User: The target is a core-binding (CB) domain-containing protein from Clostridium.

Target sequence: MLEKFENYLLYKEHKSSSTIKTYSRYIQKFINWYYISSGKKLLKLNMEIINNYKDYLVFIKKRKQTTLNVELSALTKFNSFFCYKNAPKNYITSKKHKNINYS

Starting nanobody, numbered sequentially: EVQLVESGGGVVQPGRSLRLSCAASGFTISNAGMHWVRQAPGKGLEWIGNIRPGGMKLYNPSLKSLVTISRDDSTNTLYLQMNSLRAEDTAIYYCAKHRAGGVSVDIYYYMDYWGKGTLVTVSS

A model of the two together, with the target as the first chain:
């Protein structure tokens, strides 16, 4: 999963190698958290899962604002990756069909 | 109008259990995140835990073994079960509704409505 996400960041999002390394590290932490907290592999991603992790980062891990912002940016890209990989390849959607706005 | 009313506080002996209630009105409790927070005499606020609309719960690690959060959707009521109470659990206990949206490291930013609190005194 992470290798495909890194390829998505490189080839579809055109991110720098340092950004890819940073986002991959944070997404690995998110995947590990999901497995530990639910006992299940991450197969679906939705806003409730993301909001649960945001709560964990804020209330339990007590992240600094700058770190929280970067972790949430990484999660936004990871959600975009889920939408991208699940879309029919012959009918790749416009930005209007993304589930999460980057703003 | 959103209102939250805590109840079930009182004087209890150490080692006993107590269940607090938070009656919600003006919104459906299962559609919002809900928090429990306490304030001991002369101390700051201490977050106890929350429950999300999907039922996932988080607890302050220092309190995790002592408390359980639940809700009853049919009565629109949030609960806090506390076990093995100690003198240091003496506090005013508040429920709070989770604010939609925003990003902050200030945990109390996420709480837009608060009850008036219910006093729990643990005394031998």
């Amino acid at each position: 999963m992470l290798e495909k996400f890194e390829n998505y960041l490189l080839y579809k999002e055109h991110k720098s190698s340092s950004t890819i390394k940073t986002y991959s590290r944070y997404i690995q932490k998110f995947i590990n958290w999901y497995y530990i907290s639910s006992g299940k592999k991450l197969l679906k991603l939705n806003m409730e899962i993301i909001n649960n992790y945001k709560d964990y980062l804020v209330f339990i891990k007590k992240r600094k604002q700058t770190t929280l912002n970067v972790e949430l940016s990484a999660l936004t890209k990871f959600n975009s990756f889920f939408c991208y990989k699940n879309a029919p390849k012959n009918y790749i959607t416009s930005k209007k069909h993304k589930n999460i706005n980057y703003s | 109008e959103v209102q939250l009313v805590e109840s079930g506080g009182g004087v209890v002996q150490p080692g006993r259990s107590l269940r607090l209630s938070c009656a919600a009105s003006g919104f459906t409790i299962s559609n919002a995140g809900m928090h429990w927070v306490r304030q001991a005499p002369g101390k700051g606020l201490e977050w106890i835990g929350n429950i999300r609309p999907g039922g996932m719960k988080l607890y302050n690690p220092s309190l995790k073994s002592l408390v359980t959060i639940s809700r009853d959707d049919s009565t629109n009521t949030l609960y806090l079960q506390m076990n093995s109470l100690r003198a240091e659990d003496t506090a005013i206990y508040y429920c709070a509704k989770h604010r939609a949206g925003g990003v902050s490291v200030d945990i109390y930013y996420y709480m837009d409505y608060w009850g008036k609190g219910t006093l729990v005194t643990v005394s031998s």

Model: All structures and outcomes here are computed predictions, untested by experiment.

User: What does changing the binder's Ser104 to Trp do?

Model: This mutant is predicted to bind far worse. Ser104, in CDR3, only grazes the target's Val58, Gln65 and Leu68. Tryptophan may be too bulky there, but it yields no reliable pose to check.

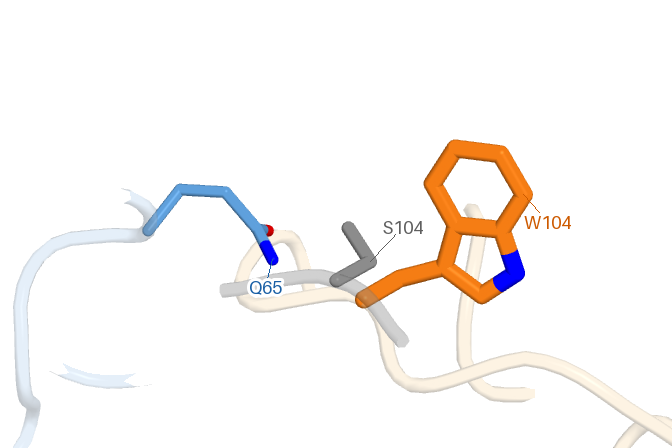
Ser104 to Trp near target Gln65, with the old side chain gray, the new one orange and the target blue. Here and below, any dashes link polar atoms that lie close in one sampled model; a bond that most other predictions lack is treated as absent in the text.

User: What about Gly54 to Ala with Ile107 to Val?

Model: Predicted binding is worse, and the pose is uncertain. Gly54 in CDR2 hardly reaches target Glu48, while Ile107 in CDR3 rests against target Val58 and Phe59. Valine might thin that hydrophobic contact, but either substitution could be responsible.

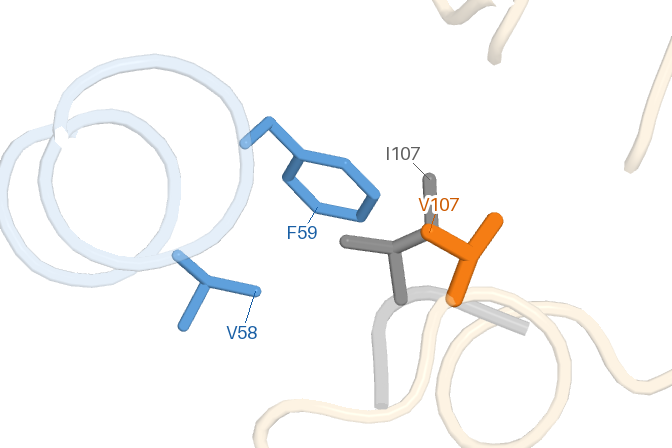
Ile107 to Val beside target Val58 and Phe59.

User: And Leu58 to Val with Ser104 to Ala?

Model: The pair is predicted to bind far worse, with no dependable pose. Leu58 in CDR2 lies against target Asp55 and Tyr56, so it has more packing to lose than Ser104, though this mutant cannot separate their effects.

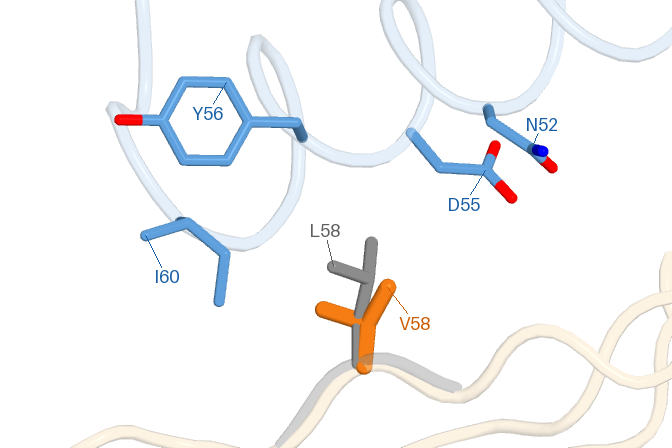
Leu58 to Val, overlaid on the parent's pose, with target Asn52, Asp55, Tyr56 and Ile60.

User: What happens with Pro53 to Ser and Val105 to Tyr?

Model: The mutant is expected to bind worse. Pro53 in CDR2 only brushes target Glu48, whereas Val105 in CDR3 nestles against target Lys64, Gln65 and Leu68. Tyrosine may not fit that space, or serine may loosen CDR2; without a credible pose, the cause stays open.

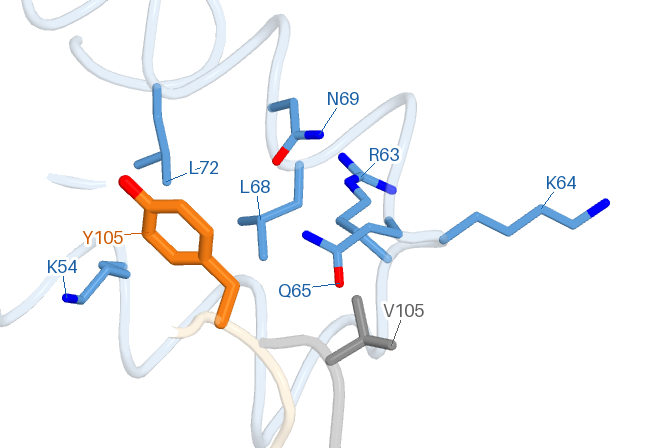
Val105 to Tyr, overlaid on the parent's pose, near target Lys64, Gln65 and Leu68.

User: And Val103 to Pro?

Model: Modelled binding is worse, with no settled pose. Val103 in CDR3 meets target Leu68 and Leu72. Proline restricts the backbone and lacks an amide hydrogen, which may keep the loop from seating there.

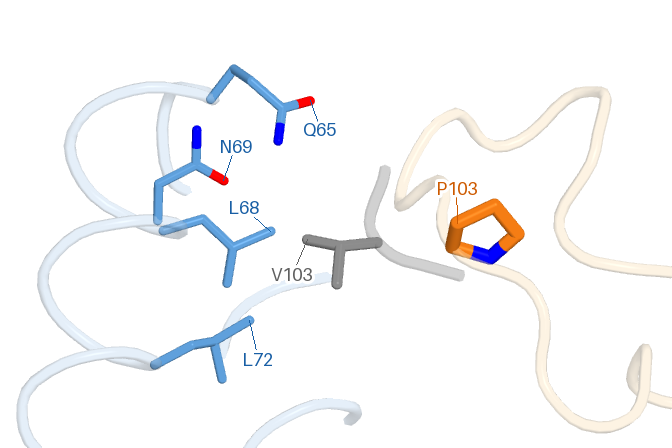
Val103 to Pro, overlaid on the parent's pose, near target Gln65, Leu68, Asn69 and Leu72.

User: How does Leu58 to Val fare alone?

Model: It is predicted to bind far worse, so this substitution suffices for a large loss. No trustworthy pose emerges, but the shorter, beta-branched valine plausibly cannot reach target Asp55 and Tyr56 as leucine does.

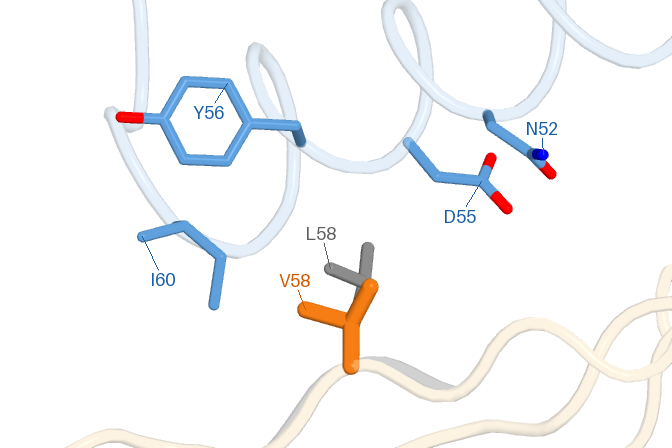
Leu58 to Val alone, overlaid on the parent's pose, with target Asn52, Asp55, Tyr56 and Ile60.

User: What does His98 to Arg do?

Model: This mutant is predicted to bind better and becomes the parent sequence. His98 in CDR3 scarcely meets target Asp55 and Phe59. The longer, positive arginine forms a salt bridge with Asp55, apparently outweighing its closeness to positive target Lys54. The binder's Tyr110 also gains hydrogen bonds to Asp55, and Val103 a backbone hydrogen bond to target Gln65, though Val105 and Ile107 lose some packing.

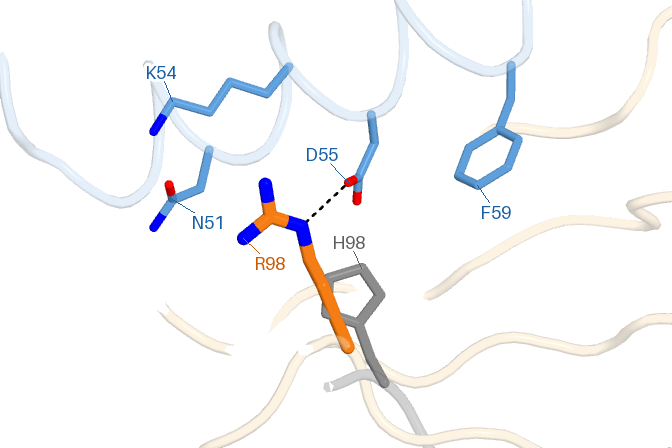
His98 to Arg among target Asn51, Lys54, Asp55 and Phe59.

User: What about Gly54 to Asn?

Model: Predicted binding is about the same, so the parent sequence stays. Asparagine leans on target Glu48, which glycine only skims, but the added contact brings no evident benefit.

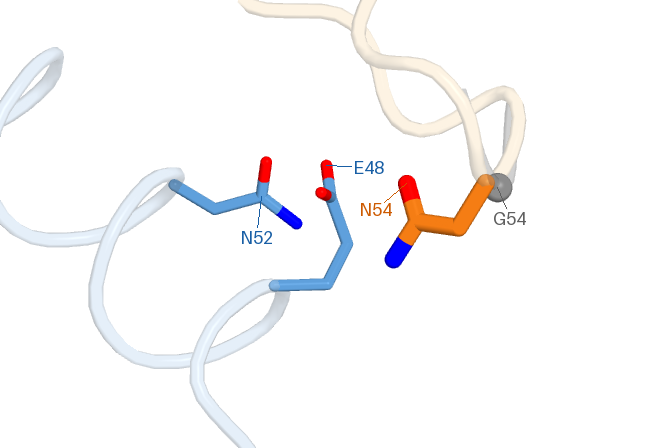
Gly54 to Asn near target Glu48 and Asn52.

User: And Gly54 to Trp with Val103 to Phe?

Model: Computed binding hardly changes, and neither is kept. Trp54 adds packing and a backbone hydrogen bond with target Glu48. Phe103 retains valine's contacts with target Gln65 and Leu72 and also reaches Lys54. The binder's Arg52, however, loses its salt bridge to target Asp55, so gains and losses may cancel.

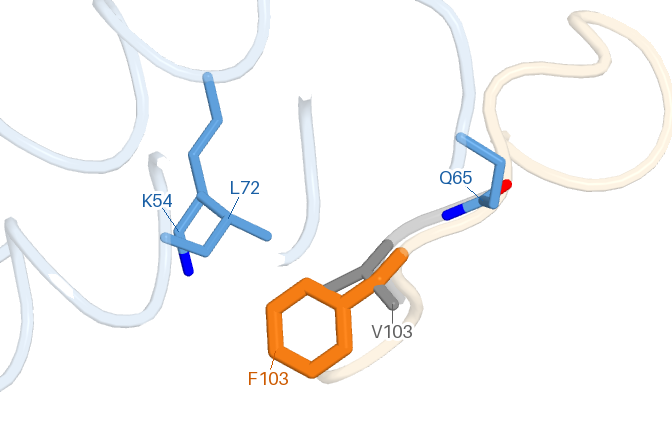
Val103 to Phe beside target Lys54, Gln65 and Leu72.

User: How about Asn50 to His with Val103 to Thr?

Model: The mutant is predicted to bind about as well as the parent sequence, which stands. His50 in CDR2 keeps asparagine's hydrogen bond to target Asp55 and adds one to target Asn52. Threonine, shaped like valine, preserves the contacts with target Gln65 and Leu72. Losses elsewhere, including the binder's Arg52 salt bridge to Asp55, may offset the additions.

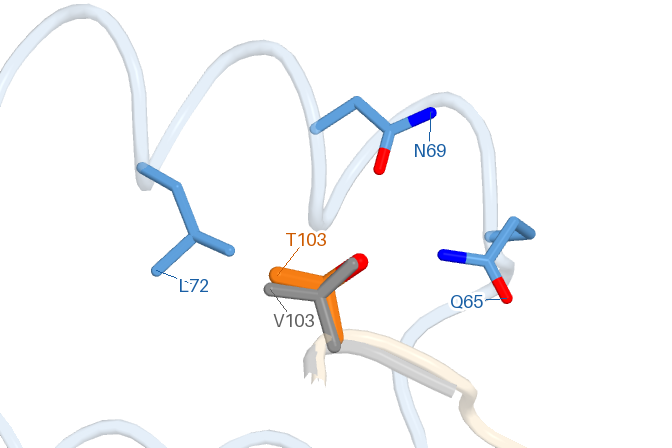
Val103 to Thr beside target Gln65, Asn69 and Leu72.

User: What do Tyr108 to Gly and Tyr109 to Lys do?

Model: Together they give better predicted binding, and both enter the parent sequence. Neither CDR3 position touches the target steadily before or after, so direct contacts do not explain it. The effect may be indirect: in CDR2, Asn50 gains a hydrogen bond to target Asn52, while Arg52 and Leu58 gain packing against target Asn51 and Asn52, respectively.

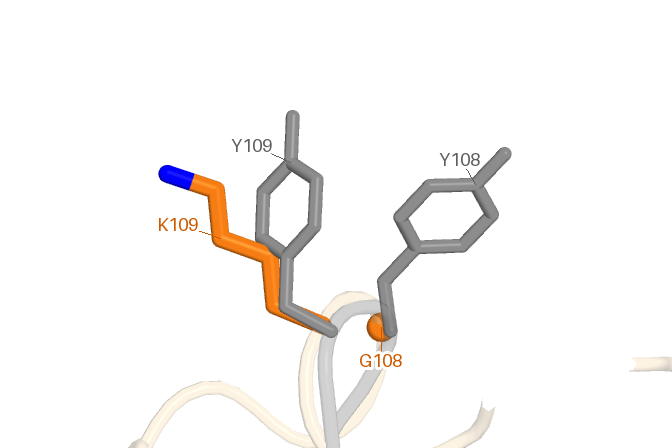
Tyr108 to Gly and Tyr109 to Lys, with no target residue near enough to draw.

User: And Val105 to Tyr with Tyr110 to Asp?

Model: This pair is predicted to bind worse, and the pose shifts. Tyr105 trades valine's packing against target Gln65 and Leu68 for Asn69, Leu72, Ile92 and Thr93. Tyr110 in CDR3 hydrogen-bonds to target Asp55 and covers Val58 and Phe59; aspartate gives that up, forming a salt bridge with target Lys54 but putting negative charge beside Asp55. Either substitution could contribute.

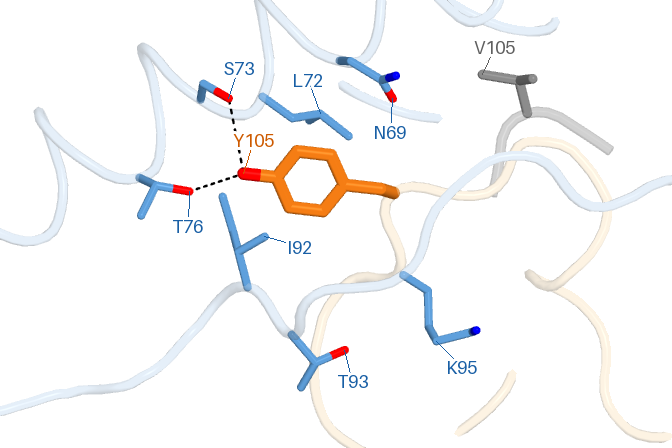
Val105 to Tyr, with the parent overlaid on the new pose, near target Asn69, Leu72, Ser73, Ile92 and Thr93.

User: What about Arg52 to Gln?

Model: The mutant is predicted to bind better and becomes the parent sequence. Glutamine keeps arginine's packing against target Glu48, Asn51 and Asn52, and replaces the Asp55 salt bridge with hydrogen bonds to Asn52 and Asp55. With the binder's Arg98 already pairing with Asp55, a shorter, neutral partner may fit more comfortably.

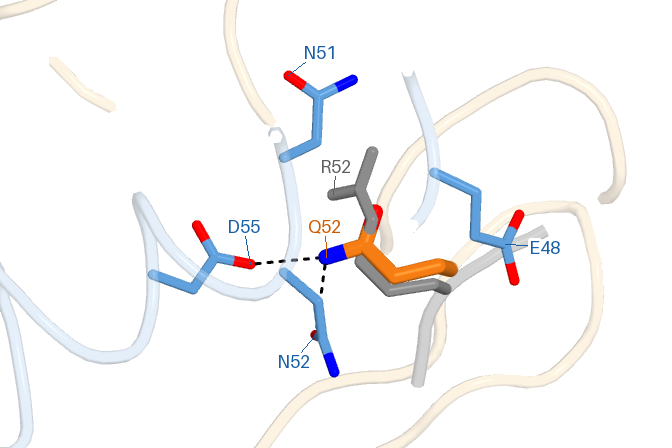
Arg52 to Gln among target Glu48, Asn51, Asn52 and Asp55.

User: What happens with Gln52 to Trp and Leu58 to Lys?

Model: Predicted binding is far worse. Trp52 still hydrogen-bonds to target Asn52 and Asp55, but the binder's Gly55 and Met56 lose their backbone hydrogen bonds to target Glu48. Lys58 leaves leucine's place against target Asn52, Asp55 and Tyr56 for Ser37 and Ile60. Both the added bulk and the lost packing may matter.

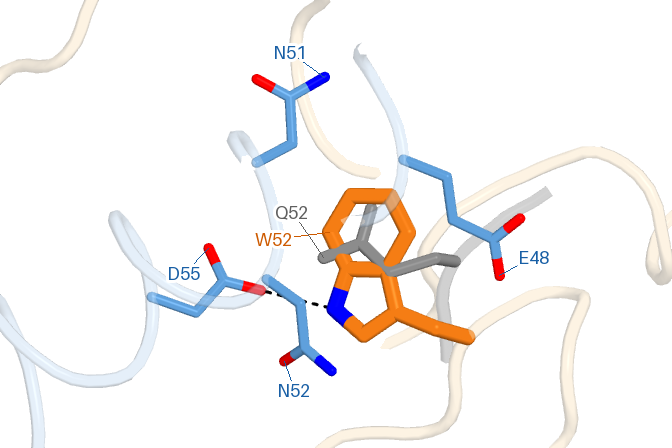
Gln52 to Trp among target Glu48, Asn51, Asn52 and Asp55.

User: How does Gly54 to Asn fare in this parent sequence?

Model: Here it is predicted to bind far worse, although it is neutral in the earlier background. The binder's Gly54, Gly55 and Met56 now all make backbone hydrogen bonds to target Glu48. Asparagine touches Glu48, but those bonds vanish, suggesting that this loop shape depends on glycine's backbone freedom.

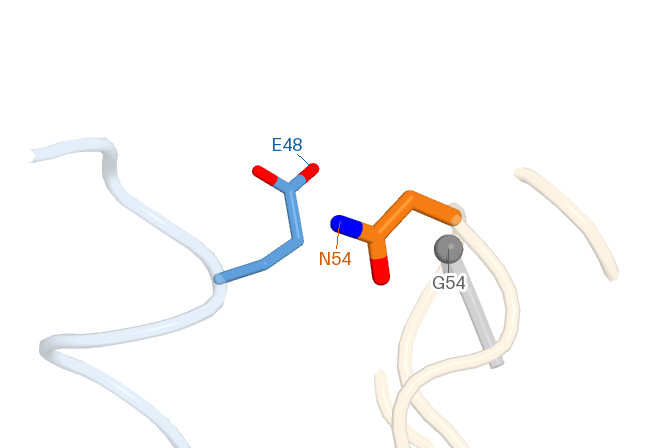
Gly54 to Asn beside target Glu48.

User: And Gln52 to Arg with Ser104 to Gly?

Model: This mutant is expected to bind far worse. Arg52 forms a salt bridge with target Glu48, but glutamine's hydrogen bonds to target Asn52 and Asp55 disappear, as do the CDR2 backbone bonds to Glu48. Gly104, like serine, makes only glancing contact, yet it may loosen CDR3, so arginine cannot take all the blame.

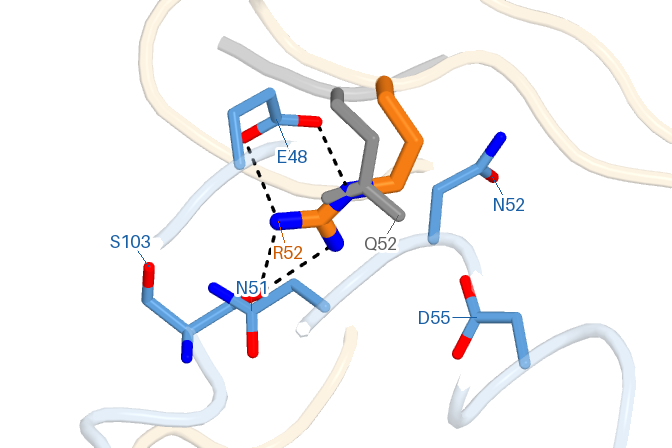
Gln52 to Arg among target Glu48, Asn51, Asn52, Asp55 and Ser103.

User: Which design is best overall?

Model: It carries Arg52 to Gln, His98 to Arg, Tyr108 to Gly and Tyr109 to Lys, and is predicted to bind far better than the start, with a confidently modelled interface.

Final sequence: EVQLVESGGGVVQPGRSLRLSCAASGFTISNAGMHWVRQAPGKGLEWIGNIQPGGMKLYNPSLKSLVTISRDDSTNTLYLQMNSLRAEDTAIYYCAKRRAGGVSVDIGKYMDYWGKGTLVTVSS

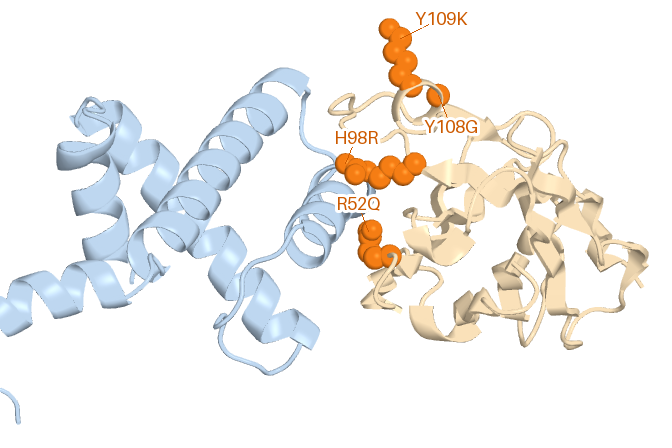
The final complex, with the target pale blue, the binder pale orange and side chains that differ from the start as orange spheres.

User: What does this target want from a binder?

Model: The predictions favor polar partners around target Asp55: a salt bridge from Arg98 and hydrogen bonds from Asn50, Gln52 and Tyr110. They also favor glycine at binder position 54, where the CDR2 backbone engages target Glu48.

Hydrophobic side chains supply much of the rest. The binder's Trp47, Ile107, Tyr110 and Met111 surround target Phe59, Leu58 reaches target Tyr56, and Val103 and Val105 meet target Leu72 and Leu68 while making backbone hydrogen bonds to Gln65. Position 103 appears to tolerate phenylalanine or threonine, though each is seen only in a pair.

In the binder, the predictions disfavor valine at 58, proline at 103, tryptophan at 104, and asparagine at 54 once that backbone engages Glu48. Tryptophan at 52, lysine at 58, tyrosine at 105 and aspartate at 110 also look unfavorable, but that evidence comes only from paired substitutions.